# Tuning a nanobody against a DUF3301 domain-containing protein

The target, a DUF3301 domain-containing protein from Pseudomonadota: MWDSWEVFALAAIAALAWWWYDSMRARERALAVAGAACQRDGLQFLDETVECVRTRFVRDEEGRLVLRRSYRFEFSDDGHNRRAGSVVMLGATVESLYLEPFLVQ

The starting nanobody: QVQLQESGGGLVQAGGSLRLSCTTSGRTSRILTLSWFRQAPGEEREFVGAIYWADGIIDYADSVKGRFTISRDNAKNTFYLQMNSLKTEDTAVYYCAARLILYSPSEPPGYYWGQGTQVTVSS

Modelled complex:
């Protein structure tokens, strides 16, 4: 016999599992994008990590409700400084990439 | 300053195939994402598919998945949309669009658009 509290508990667990899975997918792709961008421009991807600094519910280009996550990372153009970058993920897709200005060529 | 030029549109019978091309020029090293959108008369612009330059992942809208294929030729700076099994509802103006890497915090994220190419699918 399922009572209403058991149904709510199962739904909450499923929602948290989905949230965790979606967050892991988004972070993995944000890491890949940041790393590839740094490699392409000859930049050093510092600490090889990204930090999620903002999460919002939005609609994607197909009108579906997804999470929009902003990740921050750091890079160096000369090996001695730390410059800021950010990746905005729309679900598992890349929405934008920002690189703080640096001296390349 | 990226320029996008679409080509390859035309008239085709339902069930047929057509390949659209998008030639990129200018500061193409800034390109983050290349996308295809389409807009039928009286409708809003609809996402068709995209290639993400950094990791090479290709996404498609559900309405075209399995029928359309996106590819690129970096030597020619050209981005393709191969459309197979075309339906009359695929009739639209198809646009190539780019998202760029941002180097200024005041620069709004957005698309740089091509001129569009007409695709008409007759029954």
């Amino acid at each position: 016999m399922w009572d209403s509290w058991e149904v709510f508990a199962l739904a909450a667990i499923a929602a948290l599992a989905w949230w965790w899975y979606d967050s892991m997918r988004a972070r993995e792709r944000a890491l890949a994008v940041a790393g590839a961008a740094c490699q392409r421009d000859g930049l050093q991807f510092l600490d090889e990590t990204v930090e999620c600094v903002r999460t919002r519910f939005v609609r994607d280009e197909e009108g579906r409700l997804v999470l929009r996550r902003s990740y921050r990372f750091e890079f160096s153009d000369d090996g001695h400084n730390r410059r800021a970058g950010s990746v905005v993920m729309l679900g598992a897709t890349v929405e934008s990439l920002y690189l703080e200005p640096f001296l390349v060529q | 300053q990226v320029q996008l030029q679409e080509s390859g549109g035309g008239l085709v019978q339902a069930g047929g195939s057509l390949r659209l091309s998008c030639t990129t020029s200018g500061r193409t090293s800034r390109i983050l994402t290349l996308s295809w959108f389409r807009q039928a008369p009286g409708e809003e612009r609809e996402f068709v598919g995209a290639i993400y330059w950094a990791d090479g992942i290709i996404d498609y809208a559900d309405s075209v998945k399995g029928r359309f294929t996106i590819s690129r030729d970096n030597a020619k700076n050209t981005f393709y949309l191969q459309m197979n099994s075309l339906k009359t509802e695929d009739t639209a103006v198809y646009y190539c669009a780019a998202r760029l890497i941002l180097y200024s915090p005041s620069e709004p994220p957005g698309y740089y658009w091509g001129q569009g190419t007409q695709v008409t699918v007759s029954s």

The site has three parts. A target helix presents Arg29 and Arg40, with the small nonpolar Val33, Ala36 and Ala37 between them. A strand from Thr93 to Leu99 offers backbone hydrogen bonds and hydrophobic side chains, and Glu61, Glu62 and Arg64 form a charged patch. The nanobody's CDR2 lies against the helix, its CDR3 pairs with the strand, and its framework reaches the patch.

Residues are numbered sequentially along each chain, without an antibody numbering scheme. All structures and outcomes here are computed predictions, and real binding may differ.

## Design 1: Arg99Ser

Changing Arg99 to serine in CDR3 gives a design that scores below the starting nanobody. The long arginine side chain rests against Glu95 of the target strand, which serine is probably too short to reach. The variant cannot be placed reliably on the target, so that explanation is tentative.

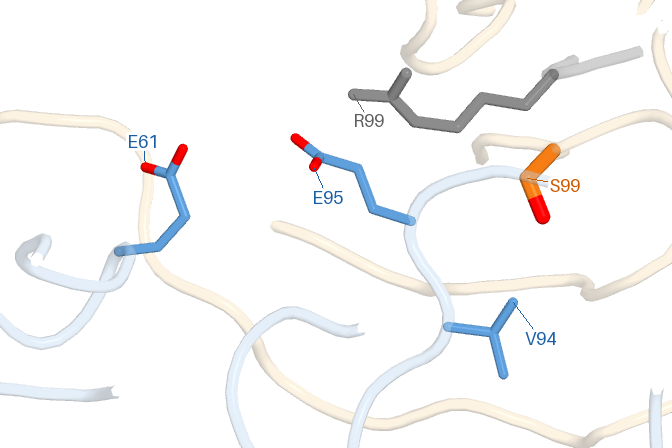
Arg99Ser, with the old side chain in gray, the new one in orange, and target Glu61, Val94 and Glu95 in blue. Throughout, dashed lines are the polar contacts of just the one model drawn; only those that persist from model to model count as bonds in the text.

## Design 2: Trp53Val

Trp53Val, in CDR2, leaves predicted binding about the same. Tryptophan lies against target Arg40, whereas the much smaller valine only grazes it, suggesting that the large ring contributes little overall. The starting nanobody remains the running best.

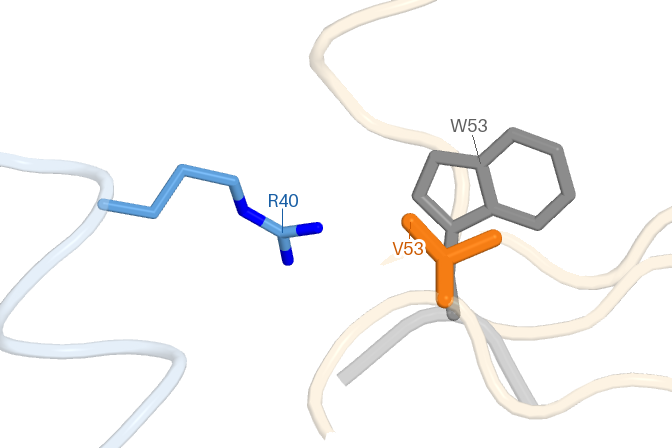
Trp53Val beside target Arg40.

## Design 3: Tyr52Phe

With Tyr52Phe in CDR2, the design scores level with the running best and is not kept. Tyrosine contacts target Arg29 and Thr93, while phenylalanine, lacking the hydroxyl, sits against Thr93 and Val94. Either aromatic ring seems able to fill this space between helix and strand.

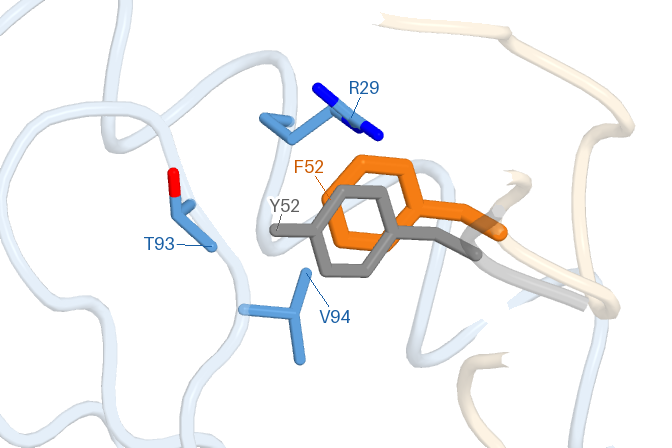
Tyr52Phe with target Arg29, Thr93 and Val94.

## Design 4: Ala54Leu

The CDR2 change Ala54Leu is predicted to bind better. Alanine meets target Val33, while leucine extends along the helix to Ala36, Ala37 and Arg40. The target's small alanines plausibly leave room for a larger hydrophobic side chain to bury more surface. The gain comes even though binder Tyr103 loses contact with target Phe102, and this design becomes the running best.

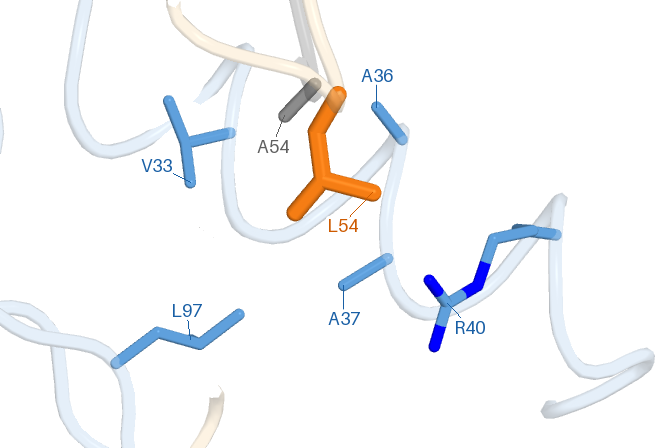
Ala54Leu with target Val33, Ala36, Ala37, Arg40 and Leu97.

## Design 5: Arg30Asp

The modelled interaction gets stronger when Arg30Asp is added in CDR1. Arginine has no stable partner on the target, and aspartate only brushes target Arg40. Replacing a positive charge with a negative one near that arginine may help, although no salt bridge appears. Elsewhere, binder Pro109 gains a contact with target Ser96, and binder Leu54 loses its contact with Arg40. The running best now carries Arg30Asp and Ala54Leu.

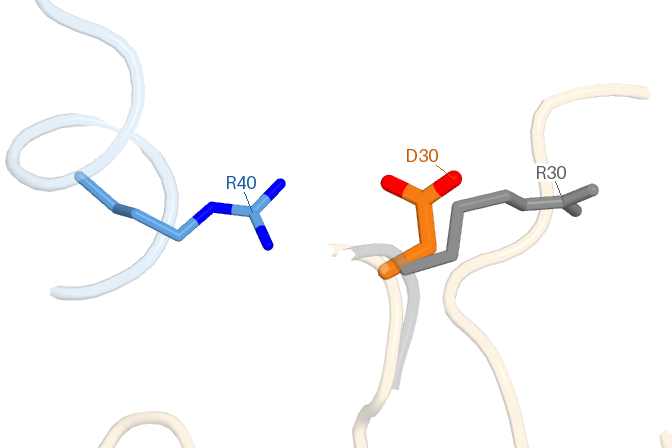
Arg30Asp beside target Arg40.

## Design 6: Arg99Ser

Arg99Ser, made on this new background, scores far below the running best. Here the binder's arginine donates a hydrogen bond to the backbone of target Glu95. Serine makes no lasting contact, and binder Pro109 also leaves target Ser96. Together with design 1, this suggests that the position needs length, positive charge or both.

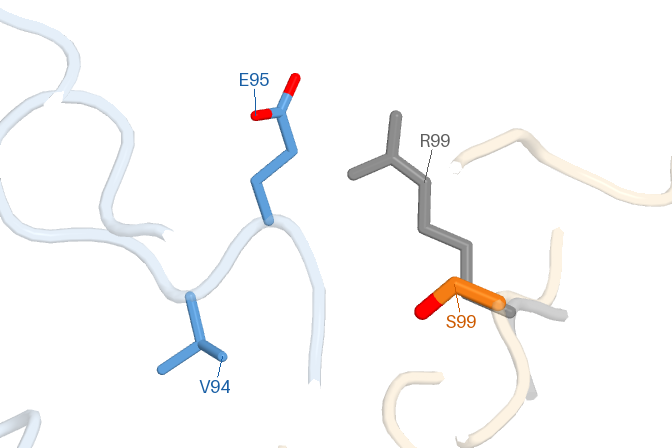
Arg99Ser with target Val94 and Glu95.

## Design 7: Tyr103Trp

Tyr103Trp in CDR3 makes the modelled interaction much weaker. Tyrosine lies against target Leu99, and tryptophan keeps that contact while adding Phe102. However, the contact between binder Pro109 and target Ser96 disappears. The bulkier ring may shift the rest of the loop, a reminder that an extra local contact need not improve the whole interface.

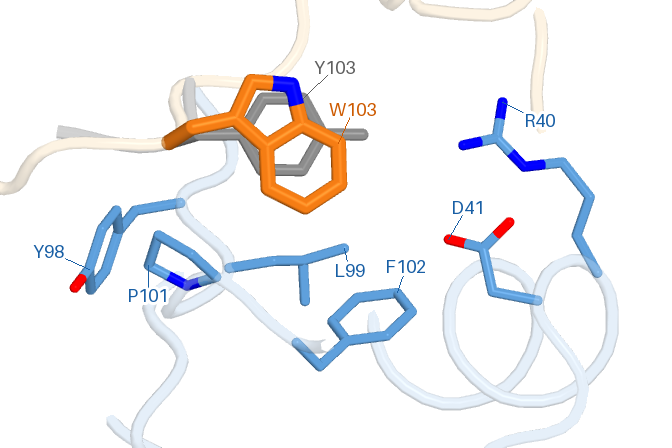
Tyr103Trp with nearby target residues, including Tyr98, Leu99, Pro101 and Phe102.

## Design 8: Ile101Leu

The design carrying Ile101Leu in CDR3 is predicted to bind far worse than the running best. Both isomers nestle against target Leu97 and Leu99, so their direct contacts do not explain the drop. Binder Pro109 again parts from target Ser96. One possibility is that isoleucine, which branches next to the backbone and favors extended conformations, holds CDR3 in a better shape for strand pairing.

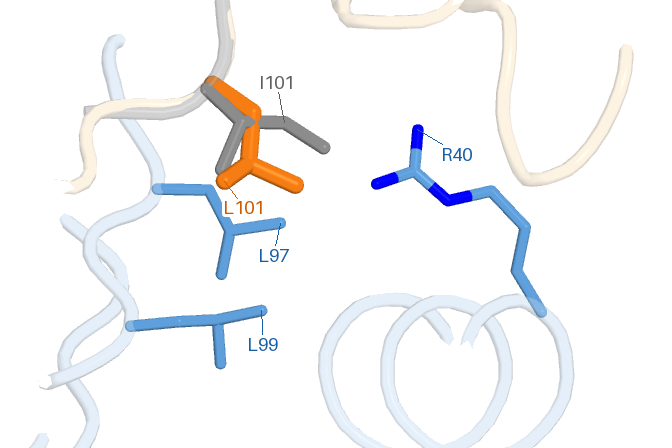
Ile101Leu with target Arg40, Leu97 and Leu99.

## Design 9: Leu102Ser

Leu102Ser, at the next CDR3 position, scores about the same as the running best and is not adopted. Both residues form backbone hydrogen bonds with the backbone of target Leu97 and Leu99, and both contact Tyr98. This main-chain pairing probably explains the tolerance. Binder Arg99 loses its hydrogen bond to target Glu95 at no clear cost, so that bond alone is unlikely to account for design 6.

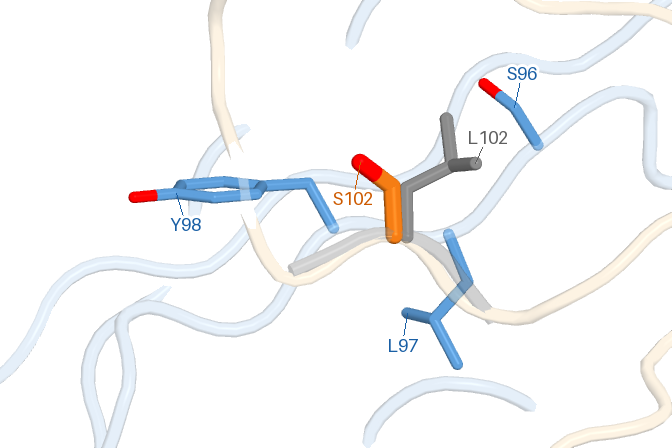
Leu102Ser with target Ser96, Leu97 and Tyr98.

## Design 10: Trp53Leu

Trp53Leu in CDR2 is superior by the score. On this background neither residue keeps a consistent contact with the target, so the contacts offer no explanation. A smaller side chain might let the loop settle better around the neighboring Leu54. The change joins Arg30Asp and Ala54Leu in the running best.

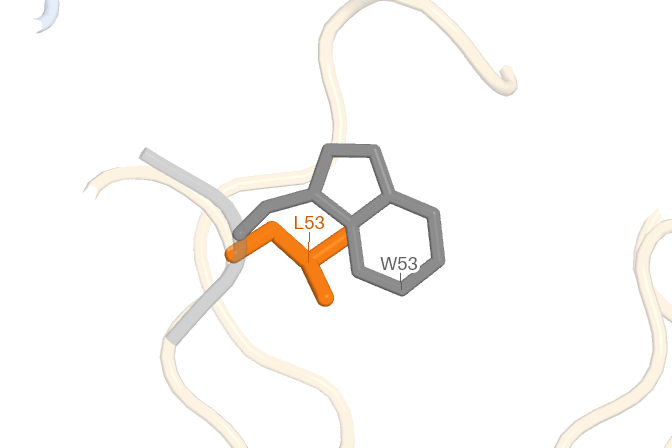
Trp53Leu, with no target residue close enough to be drawn.

## Design 11: Ser104Met

Predicted binding is essentially unchanged by Ser104Met in CDR3. Serine only skims target Tyr98, and the longer, more hydrophobic methionine does no more. The position appears to offer little surface to bury, and serine stays.

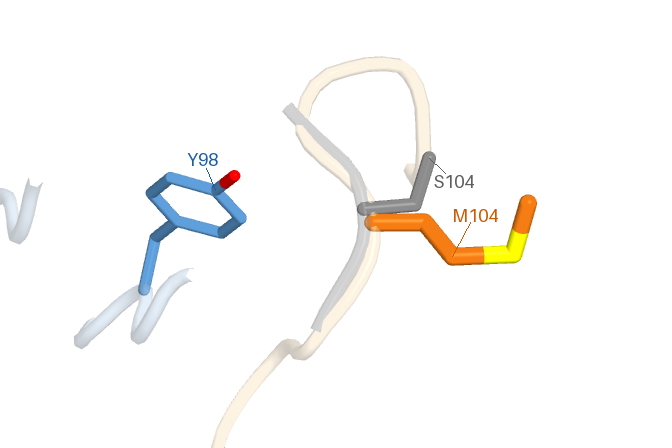
Ser104Met beside target Tyr98.

## Design 12: Arg99Lys

Arg99Lys scores on a par with the running best. Like arginine, lysine donates a hydrogen bond from CDR3 to the backbone of target Glu95. Set against the serine designs, this suggests that a long, positively charged side chain is enough near this acidic part of the target. Arginine is retained.

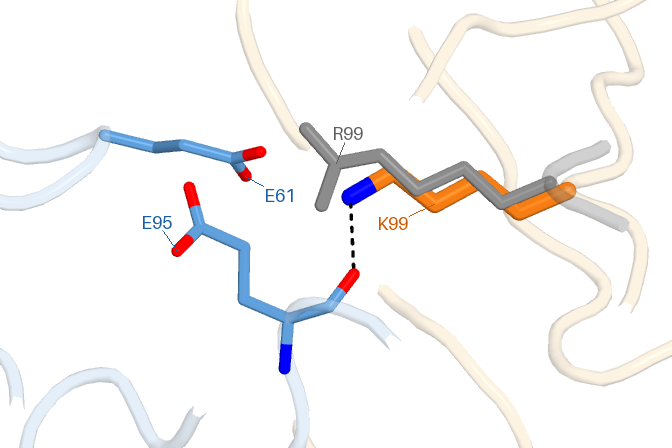
Arg99Lys with target Glu61 and Glu95.

## Design 13: Asp55Ala

With Asp55Ala in CDR2, the modelled interaction gets weaker. Aspartate forms a salt bridge with target Arg29, whereas alanine makes a nonpolar contact with target Ala32. Binder Tyr52 also loses contact with Arg29. The carboxylate may therefore both attract the arginine and hold it where the tyrosine can lean on it.

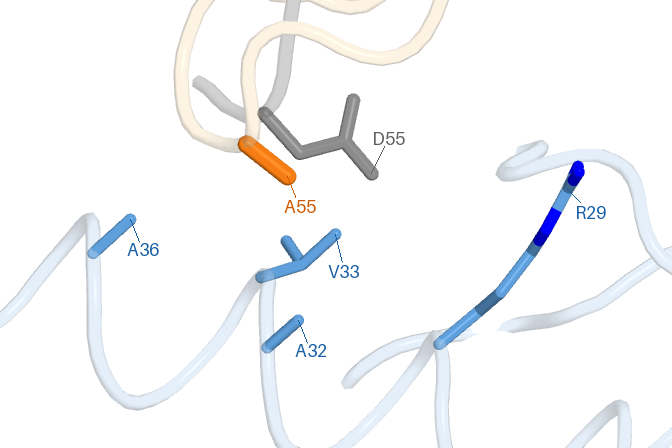
Asp55Ala with target Arg29, Ala32, Val33 and Ala36.

## Design 14: Tyr103Phe

The Tyr103Phe design is predicted to bind about as well as the running best. Phenylalanine preserves this CDR3 position's contact with target Leu99, so the hydroxyl seems dispensable when the ring keeps its size. Tyrosine remains in place.

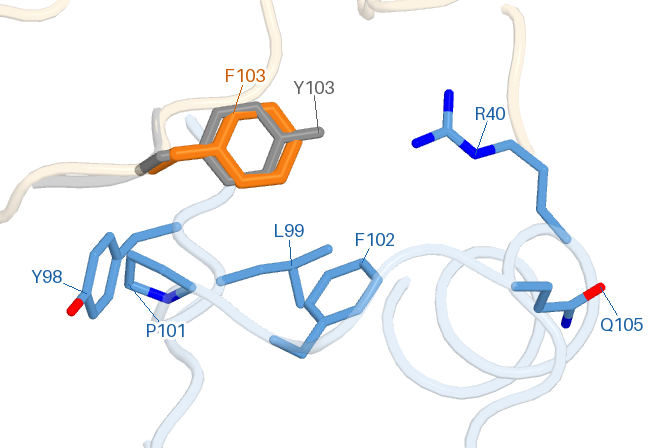
Tyr103Phe with nearby target residues, including Tyr98, Leu99, Pro101 and Phe102.

## Design 15: Leu53Val

Leu53Val makes no appreciable difference to the score, and leucine stays. Neither CDR2 side chain engages the target steadily. Valine matches tryptophan in design 2 but here matches leucine, which outscores tryptophan in design 10. The benefit of a smaller residue may thus depend on the other changes present.

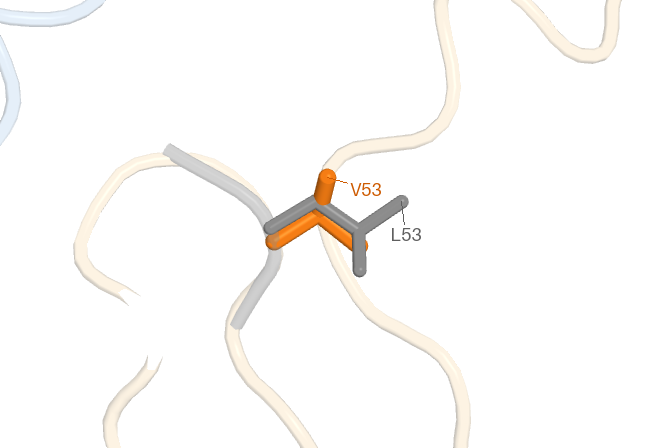
Leu53Val, with no target residue near enough to appear.

## Design 16: Tyr103Leu

Tyr103Leu is inferior to the running best by the score. Where tyrosine sits against target Leu99, leucine makes only glancing contacts with Tyr98, Leu99 and Pro101. Given the tryptophan and phenylalanine results, this CDR3 position seems to suit a single flat aromatic ring, with leucine reaching too little and tryptophan taking too much room.

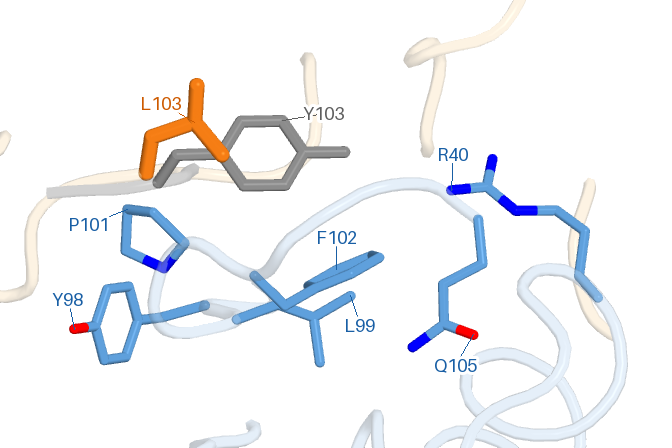
Tyr103Leu with nearby target residues, including Tyr98, Leu99 and Pro101.

## Design 17: Leu102Val

The modelled interaction holds steady with Leu102Val in CDR3, and the change is not carried forward. Valine keeps leucine's backbone hydrogen bonds to target Leu97 and Leu99 and its contact with Tyr98. As with serine, the main chain seems to matter more than the side chain.

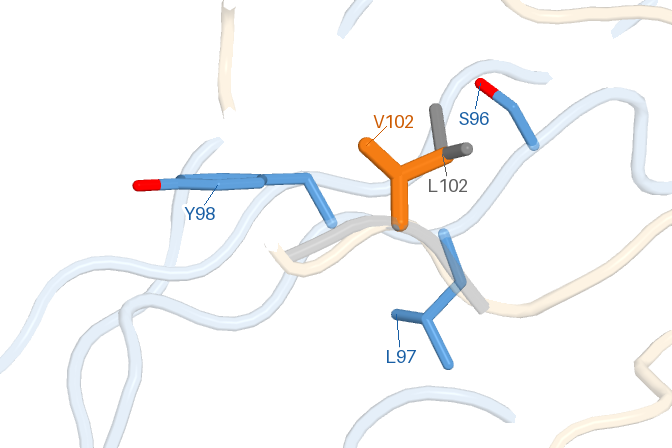
Leu102Val with target Ser96, Leu97 and Tyr98.

## The overall best design

The best of the series is design 10: QVQLQESGGGLVQAGGSLRLSCTTSGRTSDILTLSWFRQAPGEEREFVGAIYLLDGIIDYADSVKGRFTISRDNAKNTFYLQMNSLKTEDTAVYYCAARLILYSPSEPPGYYWGQGTQVTVSS

It carries Arg30Asp, Trp53Leu and Ala54Leu and scores far above the starting nanobody. Its interface is predicted with moderate confidence.

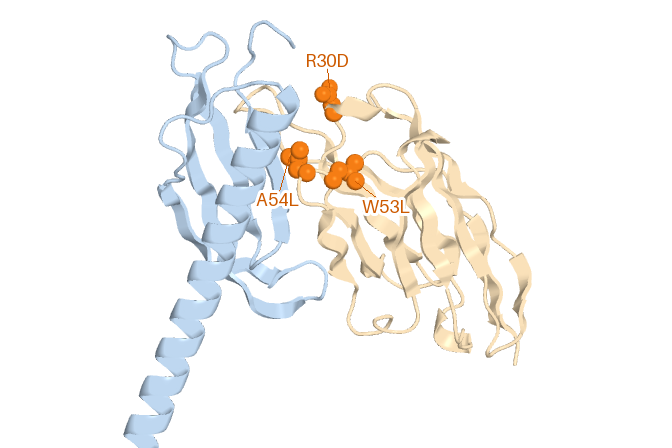
The whole final complex, with the target in pale blue, the binder in pale orange and the side chains that differ from the start as orange spheres.

## What this target wants from a binder

Along the target strand, the predictions favor a CDR3 that pairs with Leu97 and Leu99 through the backbone of binder position 102, where leucine, valine and serine all serve. The flanking binder positions are more selective, preferring isoleucine at 101 and tyrosine or phenylalanine at 103. Binder position 99 does best with arginine or lysine reaching toward target Glu95.

Along the helix, the predictions favor binder Leu54 over the target's small alanines, Asp55 paired with target Arg29, and Asp30 near target Arg40. With those present, leucine or valine suits binder position 53. Position 52 accepts either tyrosine or phenylalanine in the starting nanobody. Binder Phe47, Asp62 and Tyr111 meet the charged patch, but their importance is untested.

The changes to avoid, by these predictions, are serine at binder position 99, leucine at 101, tryptophan or leucine at 103, and removal of the acidic side chain at 55.